Nanobody variants against an ACB domain-containing protein from Leeuwenhoekiella

The target is an ACB domain-containing protein from Leeuwenhoekiella, or possibly one domain of it: MTKEQLDKEFKAAYEKASATTQALPQDIQLLLYAYYKQGNHKSKIIPIETIKENDLRSAFKYNALIQIKGLSATEAKKEYIKLVAQHIP

The starting nanobody, numbered sequentially like the target, is: QVQLVESGGGLVQAGGSLRLSCAASGFTIAFNNMRWYRQAPGKEREWVAAIDDVTGKTYYADSVKGRFTISRDNAKNTVYLQMNSLKPEDTAVYYCNVGPDRYFGNPDEYWGQGTQVTVSA

The two are predicted to dock like this:
């Protein structure tokens, strides 16, 4: 798979996920978030102390990003495409 | 308990500059899509600028591109709009907005009360 083909499929998967009204399990939503951000290369490590007290949603996002921080952008794009195909027919 | 409070609006002559601030509480701006909108009298509210959550990538409406800069200070939980080369058509109430969280659960959208910007010829 070429870089151009991967980027086209990644963009298409993003558009499909953005258009859906399907309710997704919370863990799938967090993985989609994390893979998307990692795939764009521009994700930055946000210090944990930046997270406001009792902001559980931001804490979950932070943890999801940490779980997959070892993936390359290419690997994250592939995982995103796969997860969208699995959960958003 | 989400609250957005805009400030920094005022009266300025054409060609001038203003810096708007949006102080946020009840959530962490670094993990949320933040936006500026504006509404001129008798017109529909229009999008002006956005900053993406953890990537920090910025986006602008064509009418302001090159003149306005959105930025943020995550430590202060505050978003800014630097407005340069202001024109009379930039006259509007400017609103801070936290956008829907399409990736994680809650698509709720919140608005500040707005700050008036008036650009005189």
């Amino acid at each position: 798979m070429t870089k151009e083909q991967l980027d086209k499929e990644f963009k298409a998967a993003y558009e499909k996920a953005s258009a859906t009204t399907q309710a997704l399990p919370q863990d799938i939503q967090l993985l989609l978030y994390a893979y998307y951000k990692q795939g764009n290369h521009k994700s930055k490590i946000i210090p944990i102390e930046t997270i406001k007290e009792n902001d559980l949603r931001s804490a979950f996002k932070y943890n999801a990003l940490i779980q997959i921080k070892g993936l390359s952008a290419t690997e994250a794009k592939k995982e995103y495409i796969k997860l969208v195909a699995q959960h958003i027919p | 308990q989400v609250q957005l409070v805009e400030s920094g609006g005022g009266l300025v002559q054409a060609g001038g500059s203003l810096r708007l601030s949006c102080a946020a509480s009840g959530f962490t701006i670094a993990f949320n899509n933040m936006r500026w909108y504006r509404q001129a009298p008798g017109k529909e509210r229009e999008w002006v600028a956005a900053i993406d959550d953890v990537t920090g990538k910025t986006y602008y409406a064509d009418s302001v591109k090159g003149r306005f800069t959105i930025s943020r200070d995550n430590a202060k939980n505050t978003v800014y709009l630097q407005m340069n080369s202001l024109k009379p058509e930039d006259t509007a109430v400017y609103y801070c907005n936290v956008g829907p969280d399409r990736y994680f659960g809650n698509p709720d959208e919140y608005w500040g009360q707005g700050t008036q910007v008036t650009v005189s010829a």

Every structure and every verdict on binding here comes from computation rather than measurement.

The first trial, F27G+R102S, is expected to be a far weaker binder than the starting design, which serves as the template until bettered. Binder R102, in CDR3, hydrogen-bonds to target Y14 and S18, while F27, in CDR1, only grazes target K52 and D55. The variant cannot be placed reliably, so the harm could come from the missing ring, the shortened arginine or both.

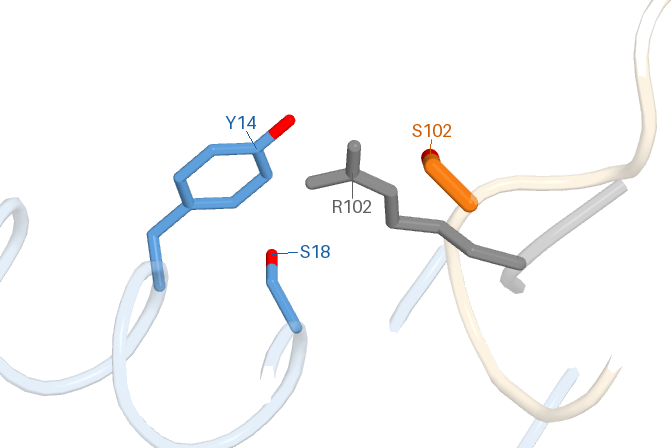
R102S near target Y14 and S18, overlaid on the template's pose, with the old side chain gray, the new one orange and target residues blue. Dashes in these pictures mark polar contacts in a single prediction; some don't hold up in repeat predictions, and the text doesn't count them.

D52Q, in CDR2, is predicted to be tolerated, with no gain to justify a new template. The aspartate forms a salt bridge with target K37, which the neutral glutamine hardly reaches, and neighboring CDR2 contacts rearrange. This bridge appears dispensable, perhaps because binder D53 also pairs with that lysine.

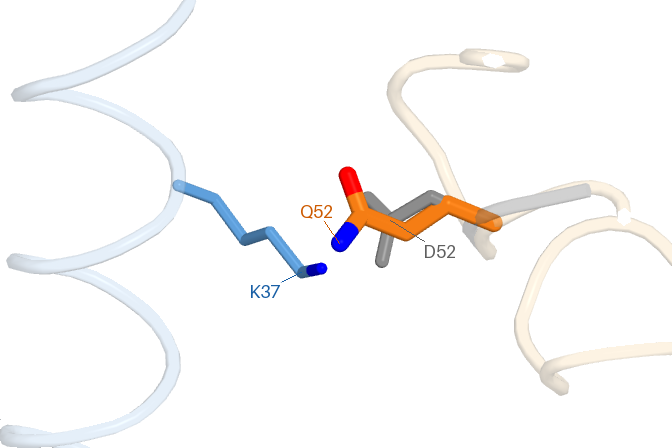
D52Q beside target K37.

Y103A, in CDR3, comes out level in the prediction and is not kept. The tyrosine lies against target L32 and Y33, whereas the alanine, in a shifted pose, meets Y14, A17 and S18 and makes a backbone hydrogen bond to Y80. Binder F104 finds new partners, while D101 loses its salt bridge. The new contacts may offset the lost ones.

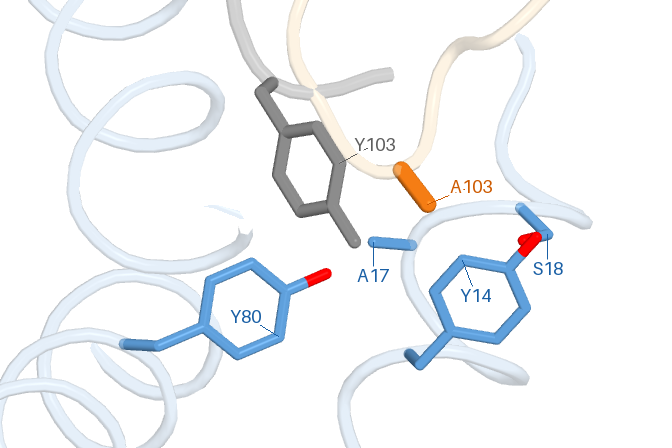
Y103A among target Y14, A17, S18 and Y80, with the old binder overlaid on the new pose.

The swap D101T is computed to be strongly unfavorable. In the template this CDR3 aspartate pairs with target K61; with uncharged threonine, no dependable pose emerges. An acid seems valuable here, although Y103A shows that a rearranged interface can do without that particular bridge.

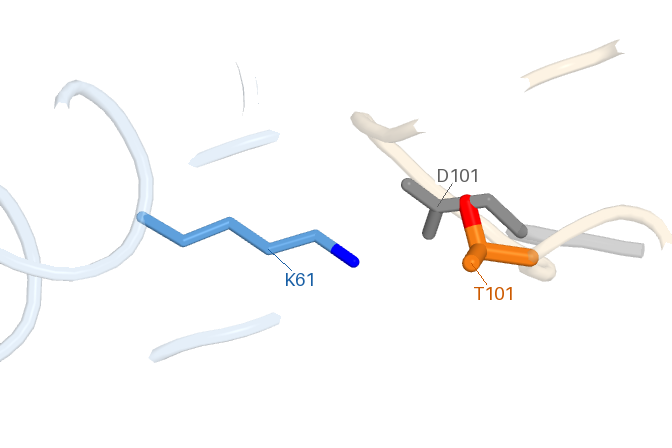
D101T beside target K61.

T28K, in CDR1, falls far behind the template in the prediction. The threonine rests on target T50 and I51 and hydrogen-bonds to target D55 and the backbone of K52. Lysine could in principle pair with that aspartate, but the variant has no reliable pose. A long side chain probably cannot reproduce the close fit of a small, branched one.

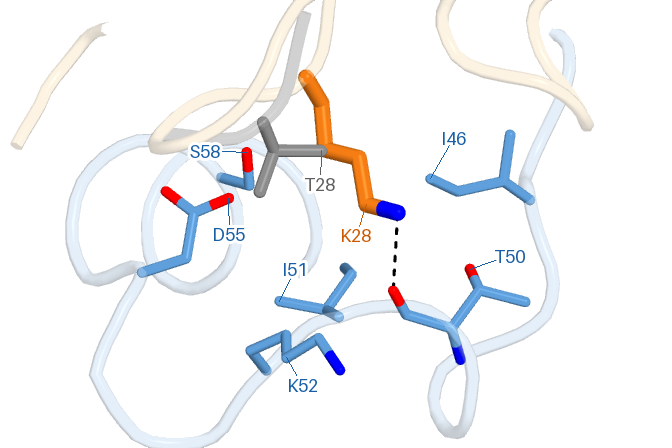
T28K among target I46, T50, I51, K52, D55 and S58.

T55D+N106G comes out ahead in the prediction and becomes the template. In CDR2, the new aspartate keeps the threonine's contact with target K42 and adds a salt bridge to K37, while binder D52 gains one to K42. In CDR3, glycine trades the asparagine's packing against target R57 for a backbone hydrogen bond. Extra negative charge plausibly suits the lysines, and glycine may let the loop approach more closely, but neither swap can be credited alone.

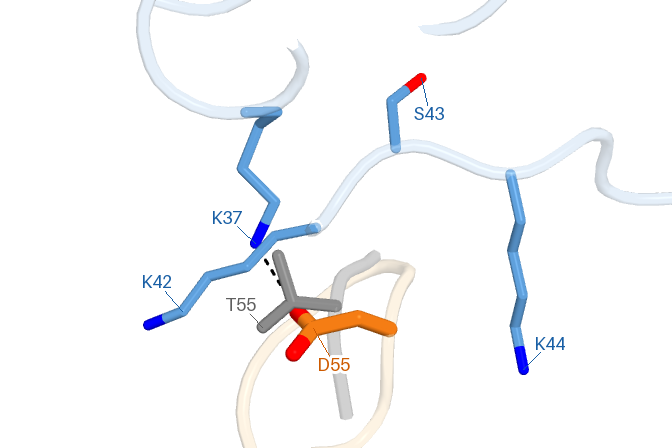
T55D beside target K37, K42, S43 and K44.

P107R is predicted to be advantageous and is carried forward. The CDR3 proline only brushes target R57, whereas the arginine lies against it despite their like charges. Binder Y103 gains a backbone hydrogen bond to R57 but leaves target L32, and binder R102 leaves target S18. Removing proline may let the loop settle differently, though the contacts do not clearly explain the gain.

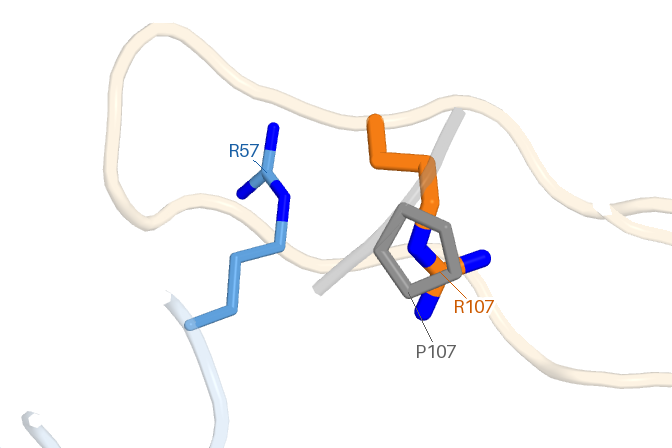
P107R beside target R57.

With D101R+Y103R, the nanobody is expected to be a much weaker binder. The swaps remove the acid paired with target K61 and a ring that now contacts target Q29, Y33 and K61. No trustworthy pose results. Repulsion from target R57 and K61 is a reasonable inference, and D101T has already suggested that losing the acid could suffice.

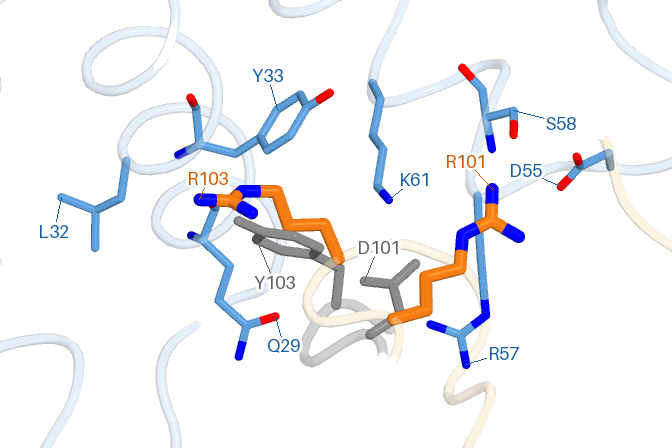
D101R+Y103R overlaid on the template's pose, near target Q29, Y33, R57 and K61.

F27V is computed to be unfavorable. Both side chains make only glancing contact with target K52 and D55, yet with valine, binder T28 loses its packing against target I51 and binder Y103 its backbone bond to R57. The phenylalanine may therefore support the shape of CDR1, which would also fit the result of F27G+R102S.

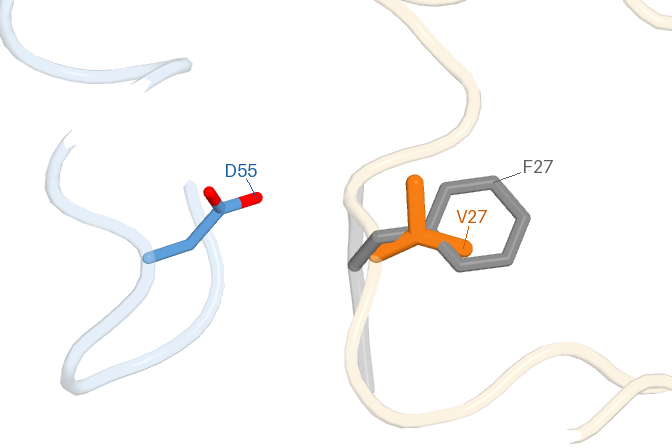
F27V near target D55.

The pair F31L+V54I is predicted to be severely damaging. Binder F31, in CDR1, nestles among target I46, I51, S58, K61 and Y62, while V54, in CDR2, fits against target K37, S43, K44 and L65. Although both swaps preserve hydrophobicity, the variant has no credible pose. Shape probably matters at one or both sites.

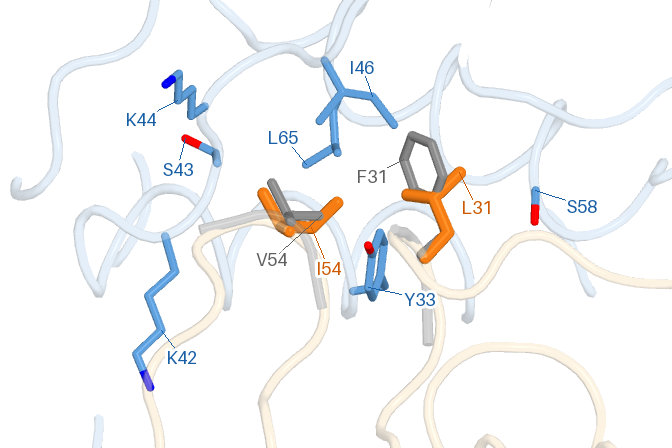
F31L+V54I among target Y33, K42, S43, K44, I46, S58 and L65.

T28S comes out far behind in the prediction. Serine preserves the hydrogen bonds to target K52 and D55 but, lacking threonine's methyl group, loses the packing against T50 and I51. Salt bridges also shift elsewhere, with target K37 passing from binder D55 to D52. Together with T28K, this suggests that the site needs a compact side chain with both a hydroxyl and a nonpolar face.

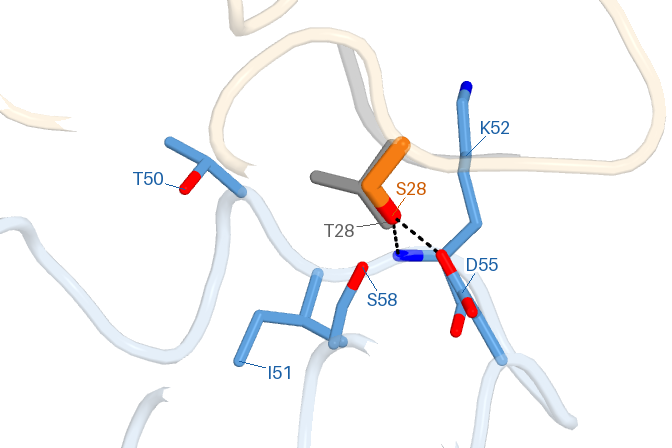
T28S among target T50, I51, K52, D55 and S58.

G99A+Y103L, both in CDR3, is computed to be favorable and gives the next template. Leucine retains the contacts with target Q29 and K61 and the backbone bond to R57, giving up only target Y33. Position 99 has no persistent target contact before or after. Alanine might stiffen the loop, or leucine might fit more easily, but the contacts neither explain the gain nor assign it to one swap.

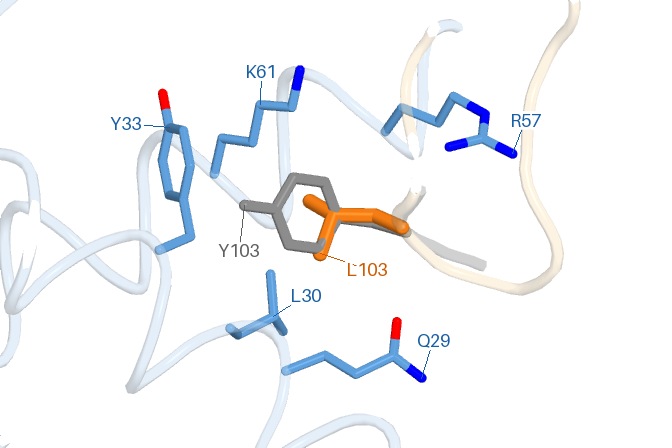
Y103L among target Q29, L30, Y33, R57 and K61.

F31L+Y59F is expected to be a far weaker binder than this template. Leucine keeps most of the contacts of F31 but no longer reaches target Y62. In CDR2, removing the hydroxyl of Y59 abolishes a hydrogen bond to target K42. Both variants carrying F31L fare very poorly, which suggests a need for the aromatic ring, although that swap is never tested alone.

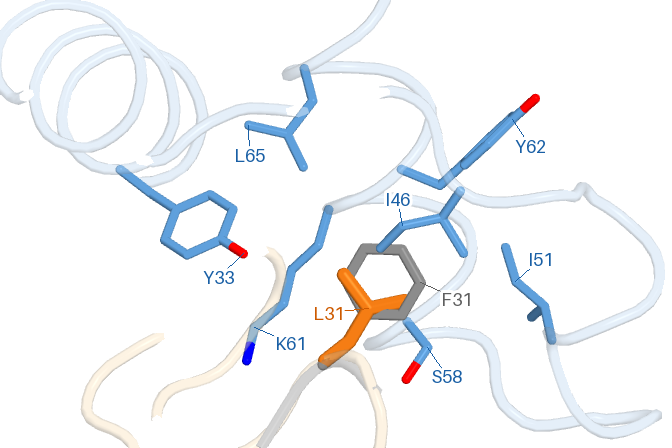
F31L among target Y33, I46, I51, S58, K61, Y62 and L65.

D53K+L103Q is predicted to be highly damaging. Binder D53 hydrogen-bonds to target Y33 and forms a salt bridge with K37, so lysine would bring like charges together. Glutamine makes position 103 polar where leucine lies against target Q29 and K61. The variant's pose is uncertain, but the charge reversal is the likelier cause, since position 103 has accepted quite different side chains.

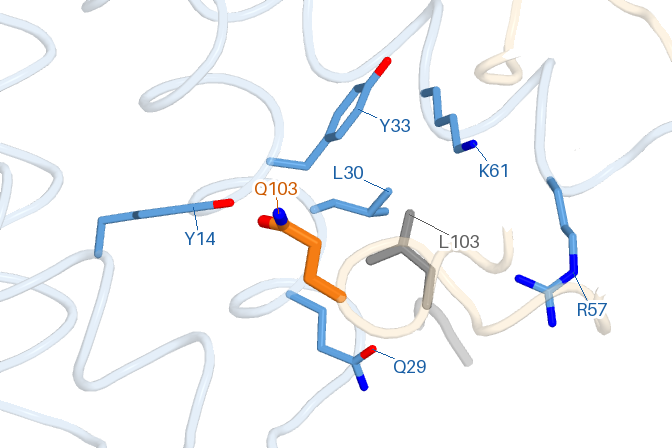
L103Q overlaid on the template's pose, near target Y14, Q29, L30, Y33, R57 and K61.

R102P+G106N is computed to be roughly neutral, and the template stays. Proline gives up the arginine's hydrogen bond to the backbone of target A17 and only skims Q29, while asparagine loses the glycine's backbone bond to target R57. Unless the swaps offset each other, neither bond seems essential. This casts suspicion on F27G in the first trial and hints that T55D matters more than N106G.

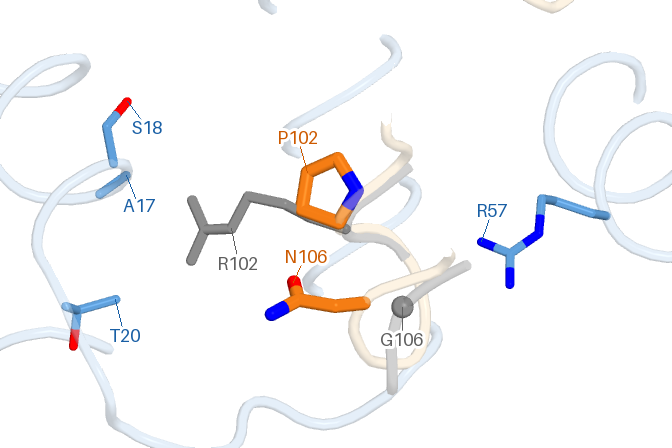
R102P+G106N near target A17, S18, T20 and R57.

Y59H+R107L comes out behind in the prediction. Histidine does not maintain the tyrosine's hydrogen bond to target K42, and leucine loses the arginine's now marginal contact with target R57. The K42 bond disappears in both unfavorable variants that alter Y59, so it may be useful, but an effect of R107L cannot be excluded.

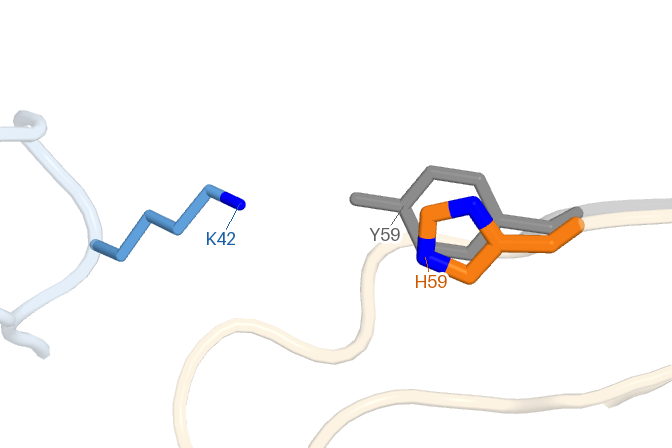
Y59H beside target K42.

The best design carries T55D+G99A+Y103L+N106G+P107R, has a confidently modelled interface, and is expected to be a far stronger binder than the start. Its sequence is: QVQLVESGGGLVQAGGSLRLSCAASGFTIAFNNMRWYRQAPGKEREWVAAIDDVDGKTYYADSVKGRFTISRDNAKNTVYLQMNSLKPEDTAVYYCNVAPDRLFGGRDEYWGQGTQVTVSA

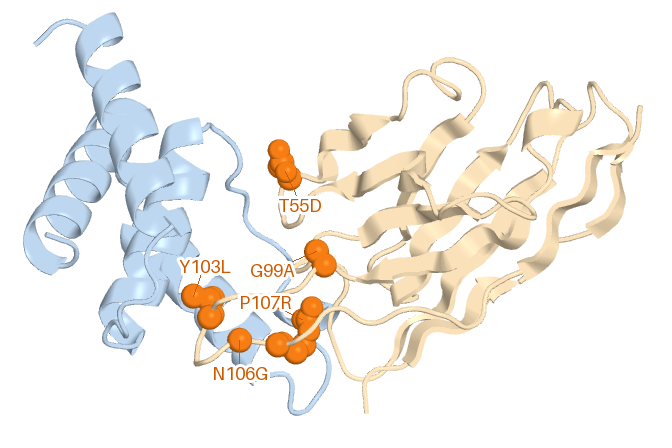
The final complex, with the target pale blue, the binder pale orange and the side chains that differ from the start as orange spheres.

Against this target, the predictions favor a closely fitting CDR1. Binder position 28 does best with threonine, which combines hydrogen bonds with packing against target T50 and I51. Position 31 appears to need phenylalanine for the patch around target I46, I51 and Y62, and F27 is worth keeping despite its slight direct contact.

They also favor acids facing the target's basic residues. Binder D52, D53 and D55 gather around target K37 and K42, supported by the packing of binder V54 and the hydroxyl of Y59, although D52 is replaceable in the starting design. Binder D101 pairs with target R57 and K61, beside the nonpolar L103 and F104; the latter covers target Q26, L30 and F60 but is never varied. Elsewhere CDR3 is more permissive, notably at 102, 103 and 106, and arginine is preferred to proline at 107. The changes to avoid are removing the acid at 101, replacing T28 even with serine, shrinking the CDR1 phenylalanines and, probably, placing positive charge at 53 or 101, opposite the target's lysines.